# Minibinder variants against a Saccharibacillus DUF1877 protein

The starting design was an 86-residue, four-helix minibinder set against a DUF1877 domain-containing protein from Saccharibacillus. All structures and binding changes described here are a computer model's predictions, not experimental observations.

Target sequence: MSMLTEFRLIPIARLDELERRADPSREDGEFYSFLERNSEELTEYNGSGYIYSALLEYLIEQEIDLEESEYDELAVKLSQSKYAFCTILTVAHKREYLDKLSPANFDAEELGEYYNEFNGTTDDAEEAGADMSEALRVLHANLQRADSESVVLLLGV

Starting design: SERERLYYLMRANRMIMDNYAFDKLVDELKRLYGSTPEPELKQRVKDWTREQYEKIKDKVPLSEDSLQELAESMADFVVPYVRKNL

Backbone model:
């Protein structure tokens, strides 16, 4: 199975209704229709969405924690019902980490070695590193869109 | 605290959605789907979730209650996912 990744920009003001529509007693169509109408699809990563599992953990080990936010309750609810995982990127993450996340700050070979260690594989580290670097570039670009009125949803589909 | 609990639950969920282990689980469940009742498929997912958690428990501490919550939610996500993708 190949997981896909979506990045969506959504107003903070819409998050309460999004959460209500995620309730398992309601039809899935109500949730997805609302999300589509109320968010903007951002730049996509064209490889396996699982790469963000490894990348986000690598970043935590570099003291760049994009997982923690004031929206963790919503992120957990979406992760447990609508998506394989959900990370909510905020203006606080942007303010603290955007410059640190510049792709130029990261070594592709180190990223590729981490990918293999995380997955327990022996893939070509140069190729894995290029994939991790591209995933980072997309993450960095999309994080720029977060602001005081909007968050970026990173969704494993 | 509740926020700390949710943080680790969310992090564990993402980490066990490992590309290779999860793909193998899904393939296994697809092979079993027509011959195995859904409650048994859910139990297989719960067991798998605990197996994957053992690999990361030193990095991501979960109480037994949180681990049980993770296992139940994973089963409730994965079995319908497999059904839709047969």
């Amino acid at each position: 199975m190949s997981m896909l990744t979506e990045f969506r920009l959504i107003p903070i003001a819409r998050l309460d209704e999004l959460e209500r529509r995620a309730d398992p007693s309601r039809e899935d169509g109500e949730f997805y229709s609302f999300l589509e109408r109320n968010s903007e699809e951002l730049t996509e990563y064209n490889g396996s969405g699982y790469i963000y599992s490894a990348l986000l953990e690598y970043l935590i080990e570099q003291e760049i924690d994009l997982e923690e936010s004031e929206y963790d309750e919503l992120a957990v609810k979406l992760s447990q019902s609508k998506y394989a995982f959900c990370t909510i990127l905020t203006v606080a993450h942007k303010r603290e980490y955007l410059d640190k996340l510049s792709p130029a700050n990261f070594d592709a070979e180190e990223l590729g070695e981490y990918y293999n260690e995380f997955n327990g594989t022996t893939d070509d580290a140069e190729e894995a590193g290029a994939d991790m670097s591209e995933a980072l570039r997309v993450l960095h670009a999309n994080l720029q869109r977060a602001d005081s009125e909007s968050v970026v949803l990173l969704l494993g589909v | 605290s509740e926020r700390e609990r949710l943080y680790y639950l969310m992090r564990a969920n993402r980490m066990i959605m490992d590309n290779y282990a999860f793909d193998k689980l899904v393939d296994e469940l697809k092979r079993l789907y027509g011959s195995t009742p859904e409650p048994e498929l859910k139990q297989r997912v719960k067991d798998w979730t605990r197996e994957q958690y053992e690999k990361i428990k030193d990095k991501v501490p979960l109480s037994e209650d949180s681990l049980q919550e993770l296992a139940e939610s994973m089963a409730d996500f994965v079995v319908p996912y497999v059904r839709k993708n047969l």

Binder helix 1 lay along an acidic surface, with Tyr7, Met10, Arg11 and Arg14 facing the target's Glu57, Asp65, Glu67 and Asp72. The following loop and helix 2 met the target's Met1, Tyr50 and Asn119. Helix 3 supplied a salt bridge to target Glu61, and helix 4 rested against target Gln80, Tyr83 and Ala84. Each round introduced mutations into the template, meaning the best design up to that point, and was compared with it.

## The acidic surface and the Tyr50 patch

Round 1 paired Asn19Glu with Phe22Ile and was predicted to diminish binding greatly. In the template, both original residues lay against target Tyr50, and Phe22 also reached target Met1. The variant could not be placed reliably, so there were no new contacts to show which mutation was responsible.

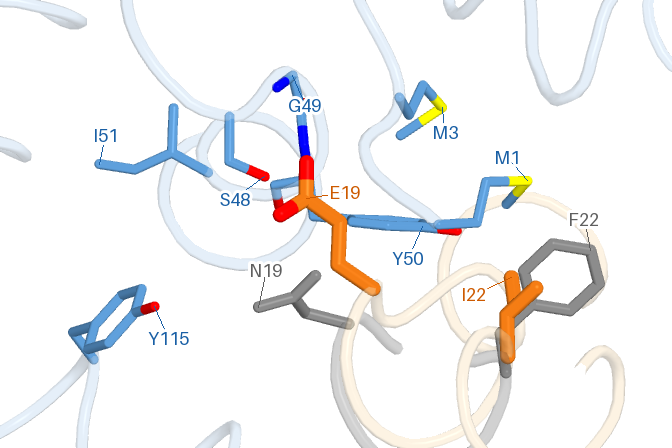
Asn19Glu and Phe22Ile are overlaid on the template's pose near target Met1 and Tyr50, with old side chains in gray, new ones in orange and target residues in blue. Here and below, any dashes link polar atoms that lie close in one sampled model; some don't hold up in repeat predictions, and the text doesn't count them.

In round 2, Met10Lys and Tyr20Ile were predicted to boost binding. The binder's Met10 had been an uncharged neighbour of target Glu67 and Asp72. Lysine formed salt bridges with both and a hydrogen bond to the Glu67 backbone, while still touching target Ala75 and Val76. Binder Ile20 settled against target Tyr50, giving up the tyrosine's contacts with target Asn119, Thr121 and Asp123. Better charge matching was a plausible cause, although neither mutation was tested alone. Both entered the template.

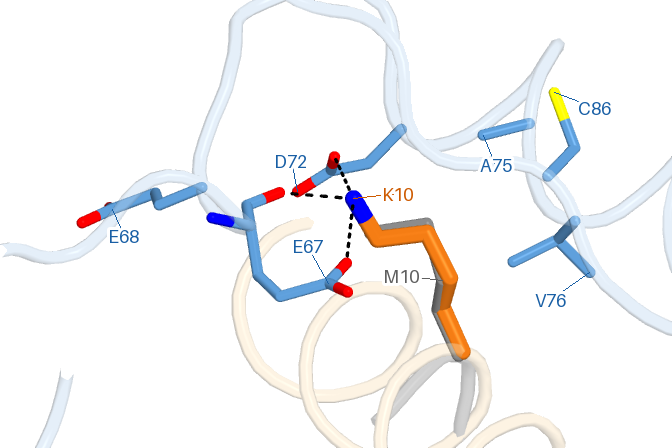
Met10Lys is shown among target Glu67, Asp72, Ala75 and Val76.

Round 3, with Arg14Tyr and Ser73Leu, scored far below the template. Binder Arg14 had bridged target Glu57 and Glu67 and hydrogen-bonded to target Ser53, while binder Ser73 had bonded to target Gln80. No dependable pose emerged. Tyrosine lacks arginine's charge and leucine lacks serine's hydroxyl, so lost polar pairing was a likely cost.

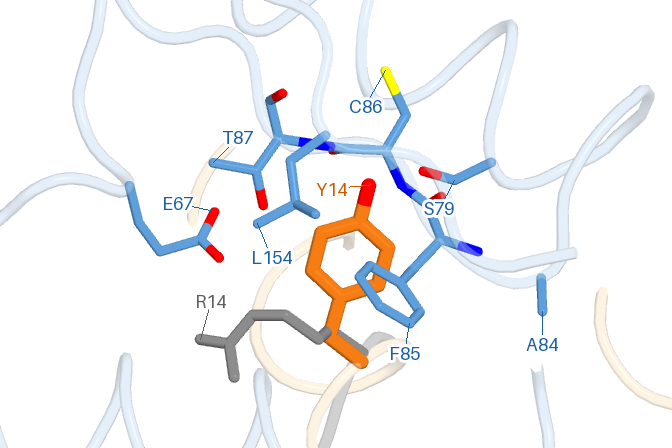
Arg14Tyr is overlaid on the template's pose beside target Glu67, Phe85 and Thr87.

With Asn13Ser and Arg14Ser in round 4, predicted affinity was much lower, and the binder's placement was again uncertain. Binder Asn13 had hydrogen-bonded to the backbone of target Ala84. Serine may have been too short to keep that bond, and at position 14 it offered neither arginine's reach nor its charge.

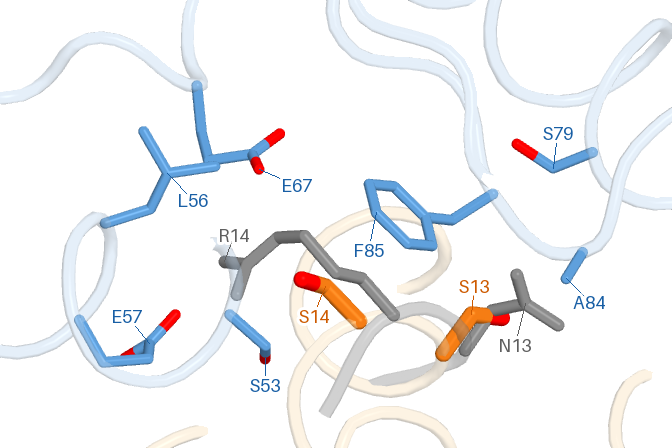
Arg14Ser and Asn13Ser are superimposed on the template's pose near target Ser53, Glu57, Glu67 and Ala84.

Round 5 introduced Tyr7Asn and Lys10Tyr, a combination predicted to be severely damaging. Binder Tyr7 had hydrogen-bonded to target Asp65 and lain across target Glu67 and Glu68, near the salt bridges of binder Lys10. The model found no trustworthy arrangement, but removing both that ring and the positive charge probably loosened helix 1.

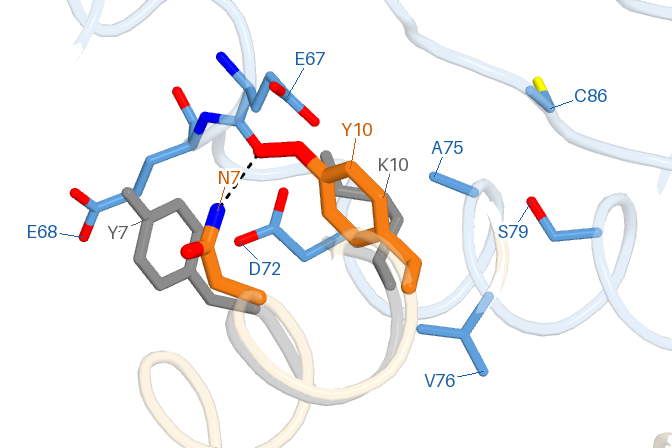
Lys10Tyr and Tyr7Asn appear with target Glu67, Glu68, Asp72 and Val76.

In round 6, Phe22Ile was made alone, and the modelled interaction got much stronger. In this template, binder Phe22 touched only target Met3, whereas isoleucine nestled against target Met1 and Tyr50. Binder Asn19 also gained contact with target Phe118, though binder Ser73 lost its hydrogen bond. The compact, branched side chain apparently fitted this patch better than a ring, and it was carried forward. This cast suspicion on Asn19Glu in round 1, although the templates differed.

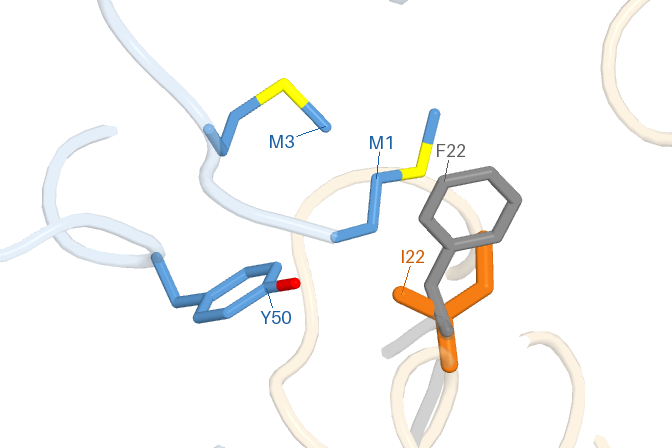
Phe22Ile is shown with target Met1, Met3 and Tyr50.

## The rim and the faces of helices 1 and 2

Round 7 combined Leu9Tyr, Lys59His and Glu69Asn, and predicted affinity was lower. Binder Leu9 had only grazed target Val76 and Gln80; tyrosine leaned on both and hydrogen-bonded to Gln80. However, binder His59 lost the salt bridge to target Glu61, and binder Asn69 lost the hydrogen bond to target Gln80. These losses may have outweighed the added packing.

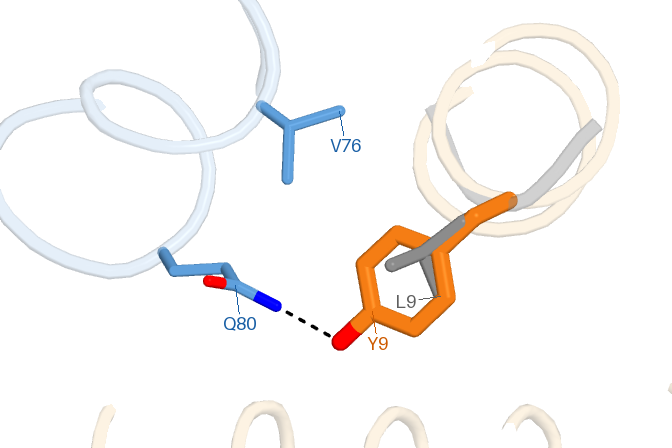
Leu9Tyr appears beside target Val76 and Gln80.

Tyr7Asn, Arg11Lys and Arg14Met, in round 8, were predicted to diminish binding sharply. Binder Asn7 touched only target Glu68, and binder Lys11, despite its charge, did not keep the salt bridge to target Glu57. Binder Met14 still lay against target Leu56 and Phe85 but made none of arginine's polar bonds. Packing alone seemed a poor substitute on so acidic a surface.

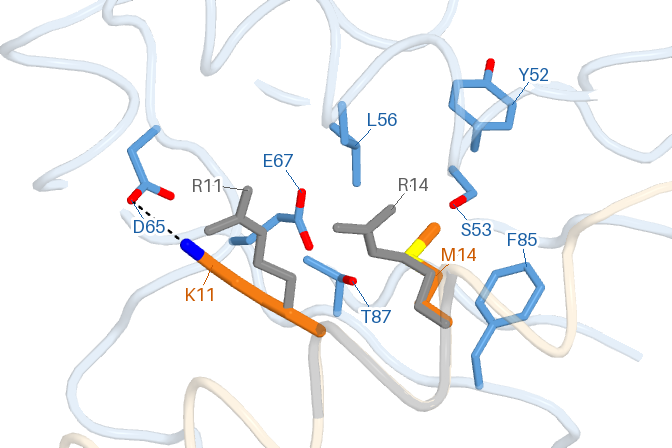
Arg14Met and Arg11Lys are shown with target Ser53, Leu56, Glu67 and Phe85.

Round 9 brought Ile20Asp, Ile22Leu and Asp23Val, and the modelled interaction got much weaker. All three original residues had touched target Tyr50, and none of their replacements did. Binder Asp20 made no lasting contact, while Leu22 and Val23 reached only target Met1. Valine also gave up aspartate's hydrogen bonds to target Tyr50 and the Met1 backbone. Helix 2 appeared to have lost much of its hold.

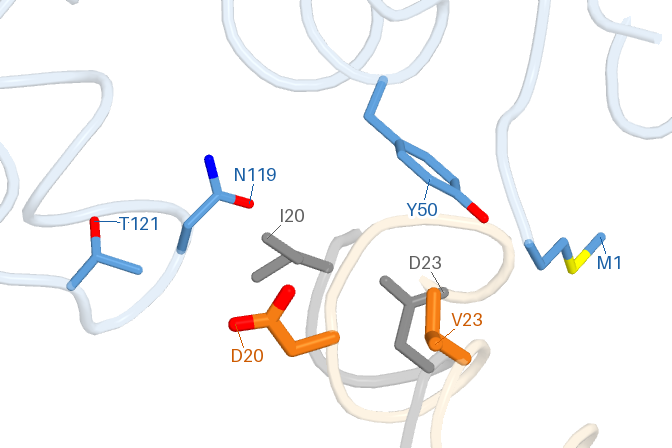
Ile20Asp and Asp23Val appear with target Met1, Tyr50, Asn119 and Thr121.

The round 10 variant, carrying Lys10Tyr, Met17Lys and Val26Glu, scored far below the template. Binder Lys17 and Glu26 added hydrogen bonds to the backbones of target Ala84 and Met1, which their predecessors had simply rested against. Binder Tyr10 still touched target Glu67 and Ala75 but could not form lysine's salt bridges. As in round 5, the missing charge was a reasonable but unproven explanation.

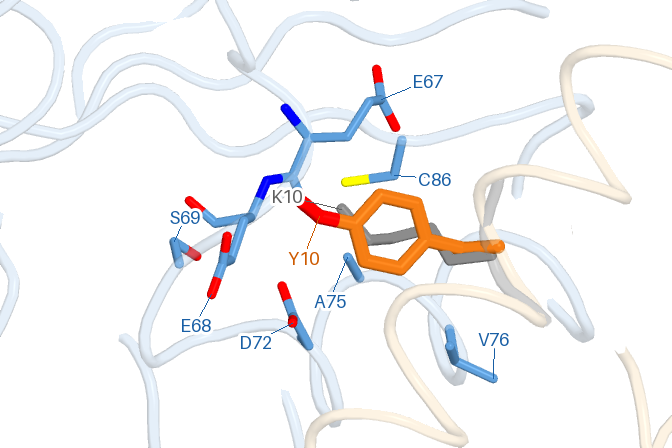
Lys10Tyr is shown among target Glu67, Asp72, Ala75 and Val76.

## The loop and its flanking helices

In round 11, Arg3Lys, Asp18Gly and Asp23Asn were together predicted to be advantageous. Binder Lys3 lost arginine's contacts with target Ser69 and Glu70. Binder Gly18 shed aspartate's packing but bonded to target Ser53 through its own backbone, and binder Asn23 kept the hydrogen bonds to target Met1 and Tyr50. The contacts did not clearly explain the gain. Removing two negative charges near an acidic target may have helped, as may glycine's freedom in a turn. All three mutations joined the template.

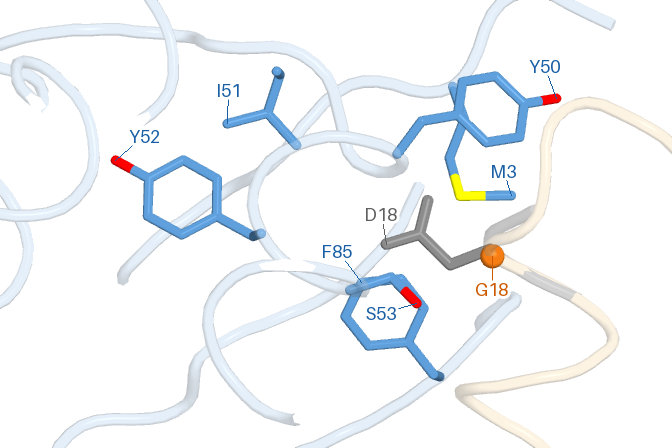
Asp18Gly appears near target Tyr50, Ser53 and Phe85.

Round 12 tested Ile22Val, which was predicted to be tolerated, with essentially no change in affinity. Valine kept isoleucine's contacts with target Met1 and Tyr50, suggesting that either beta-branched side chain could fill the site. The template retained isoleucine.

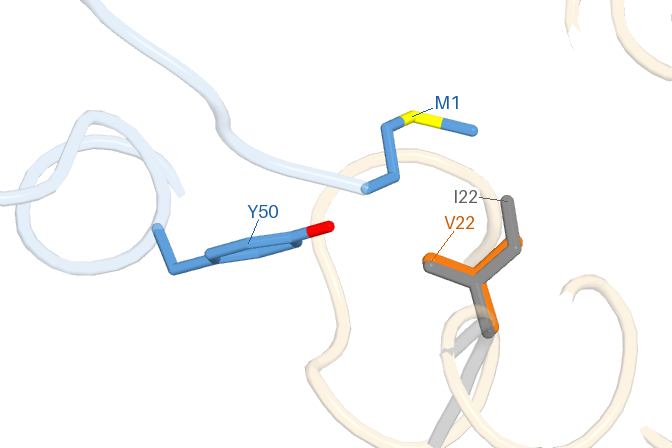
Ile22Val is shown beside target Met1 and Tyr50.

With Tyr7Lys, Gly18Ser and Asn19Asp in round 13, predicted affinity was far lower. Binder Lys7 formed salt bridges with target Asp65 and Glu68 but covered less of the surface than tyrosine had. Binder Ser18 and Asp19 only brushed the target, losing the loop's hydrogen bonds to target Ser53 and Phe118. The new charge pairs apparently could not offset the loss of the ring and the loop contacts.

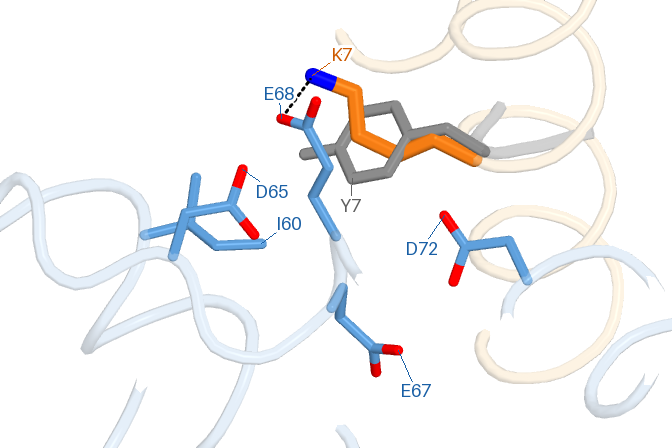
Tyr7Lys appears with target Asp65, Glu67 and Glu68.

Round 14 combined Asn19Tyr, Ile22Ala and Asn23Ser and was predicted to diminish binding. Binder Tyr19 still touched target Phe118 but no longer bonded to its backbone. Binder Ala22 stayed by target Tyr50 without reaching target Met1, and binder Ser23 had no consistent partner. The shorter side chains probably left this patch less well filled.

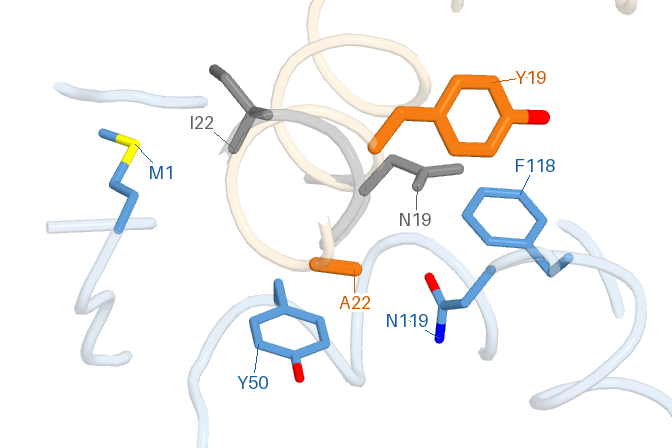
Asn19Tyr and Ile22Ala are shown with target Met1, Tyr50, Phe118 and Asn119.

In round 15, Arg11Tyr and Glu69Pro were predicted to be highly damaging. Binder Tyr11 remained against target Ile60 but replaced the salt bridge to target Glu57 with a hydrogen bond. Binder Pro69 lost the bond to target Gln80 and may also have strained helix 4. Either mutation could have driven the decline.

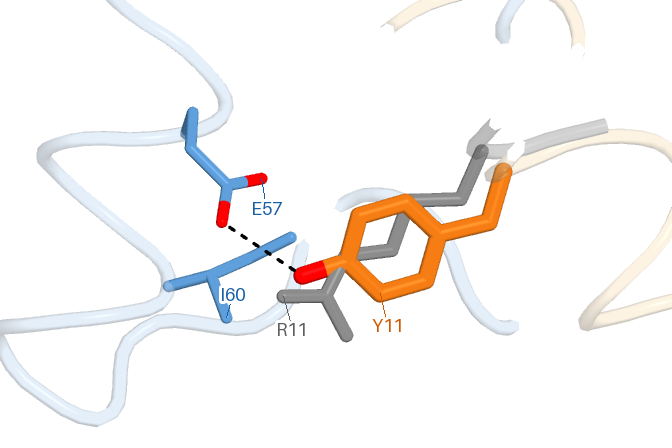
Arg11Tyr appears beside target Glu57 and Ile60.

## The whole interface

The best design came from round 11 and scored far above the start. It carried Arg3Lys, Met10Lys, Asp18Gly, Tyr20Ile, Phe22Ile and Asp23Asn.

Final design: SEKERLYYLKRANRMIMGNIAINKLVDELKRLYGSTPEPELKQRVKDWTREQYEKIKDKVPLSEDSLQELAESMADFVVPYVRKNL

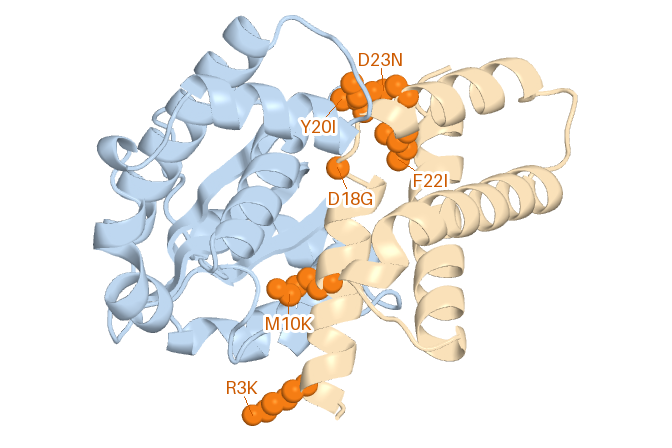
The final complex is shown with the target in pale blue, the binder in pale orange and side chains that differ from the start as orange spheres.

On binder helix 1, the predictions favored long, positive side chains: Lys10 for target Glu67 and Asp72, Arg11 for target Glu57, and Arg14 spanning both glutamates. Binder Tyr7 added ring packing and a hydrogen bond alongside them.

In the binder's loop and helix 2, they favored Gly18, Asn19 and Asn23 as uncharged hydrogen-bonding partners, with compact hydrophobic side chains at positions 20 and 22 against target Tyr50. Isoleucine or valine at position 22 was the only preference established by single mutations.

The combined mutations argued against removing helix 1's salt bridges, placing acidic residues at positions 19 or 20, and giving up the rim contacts of binder Lys59 and Glu69. In these variants, extra contacts elsewhere did not restore predicted affinity once those features were lost.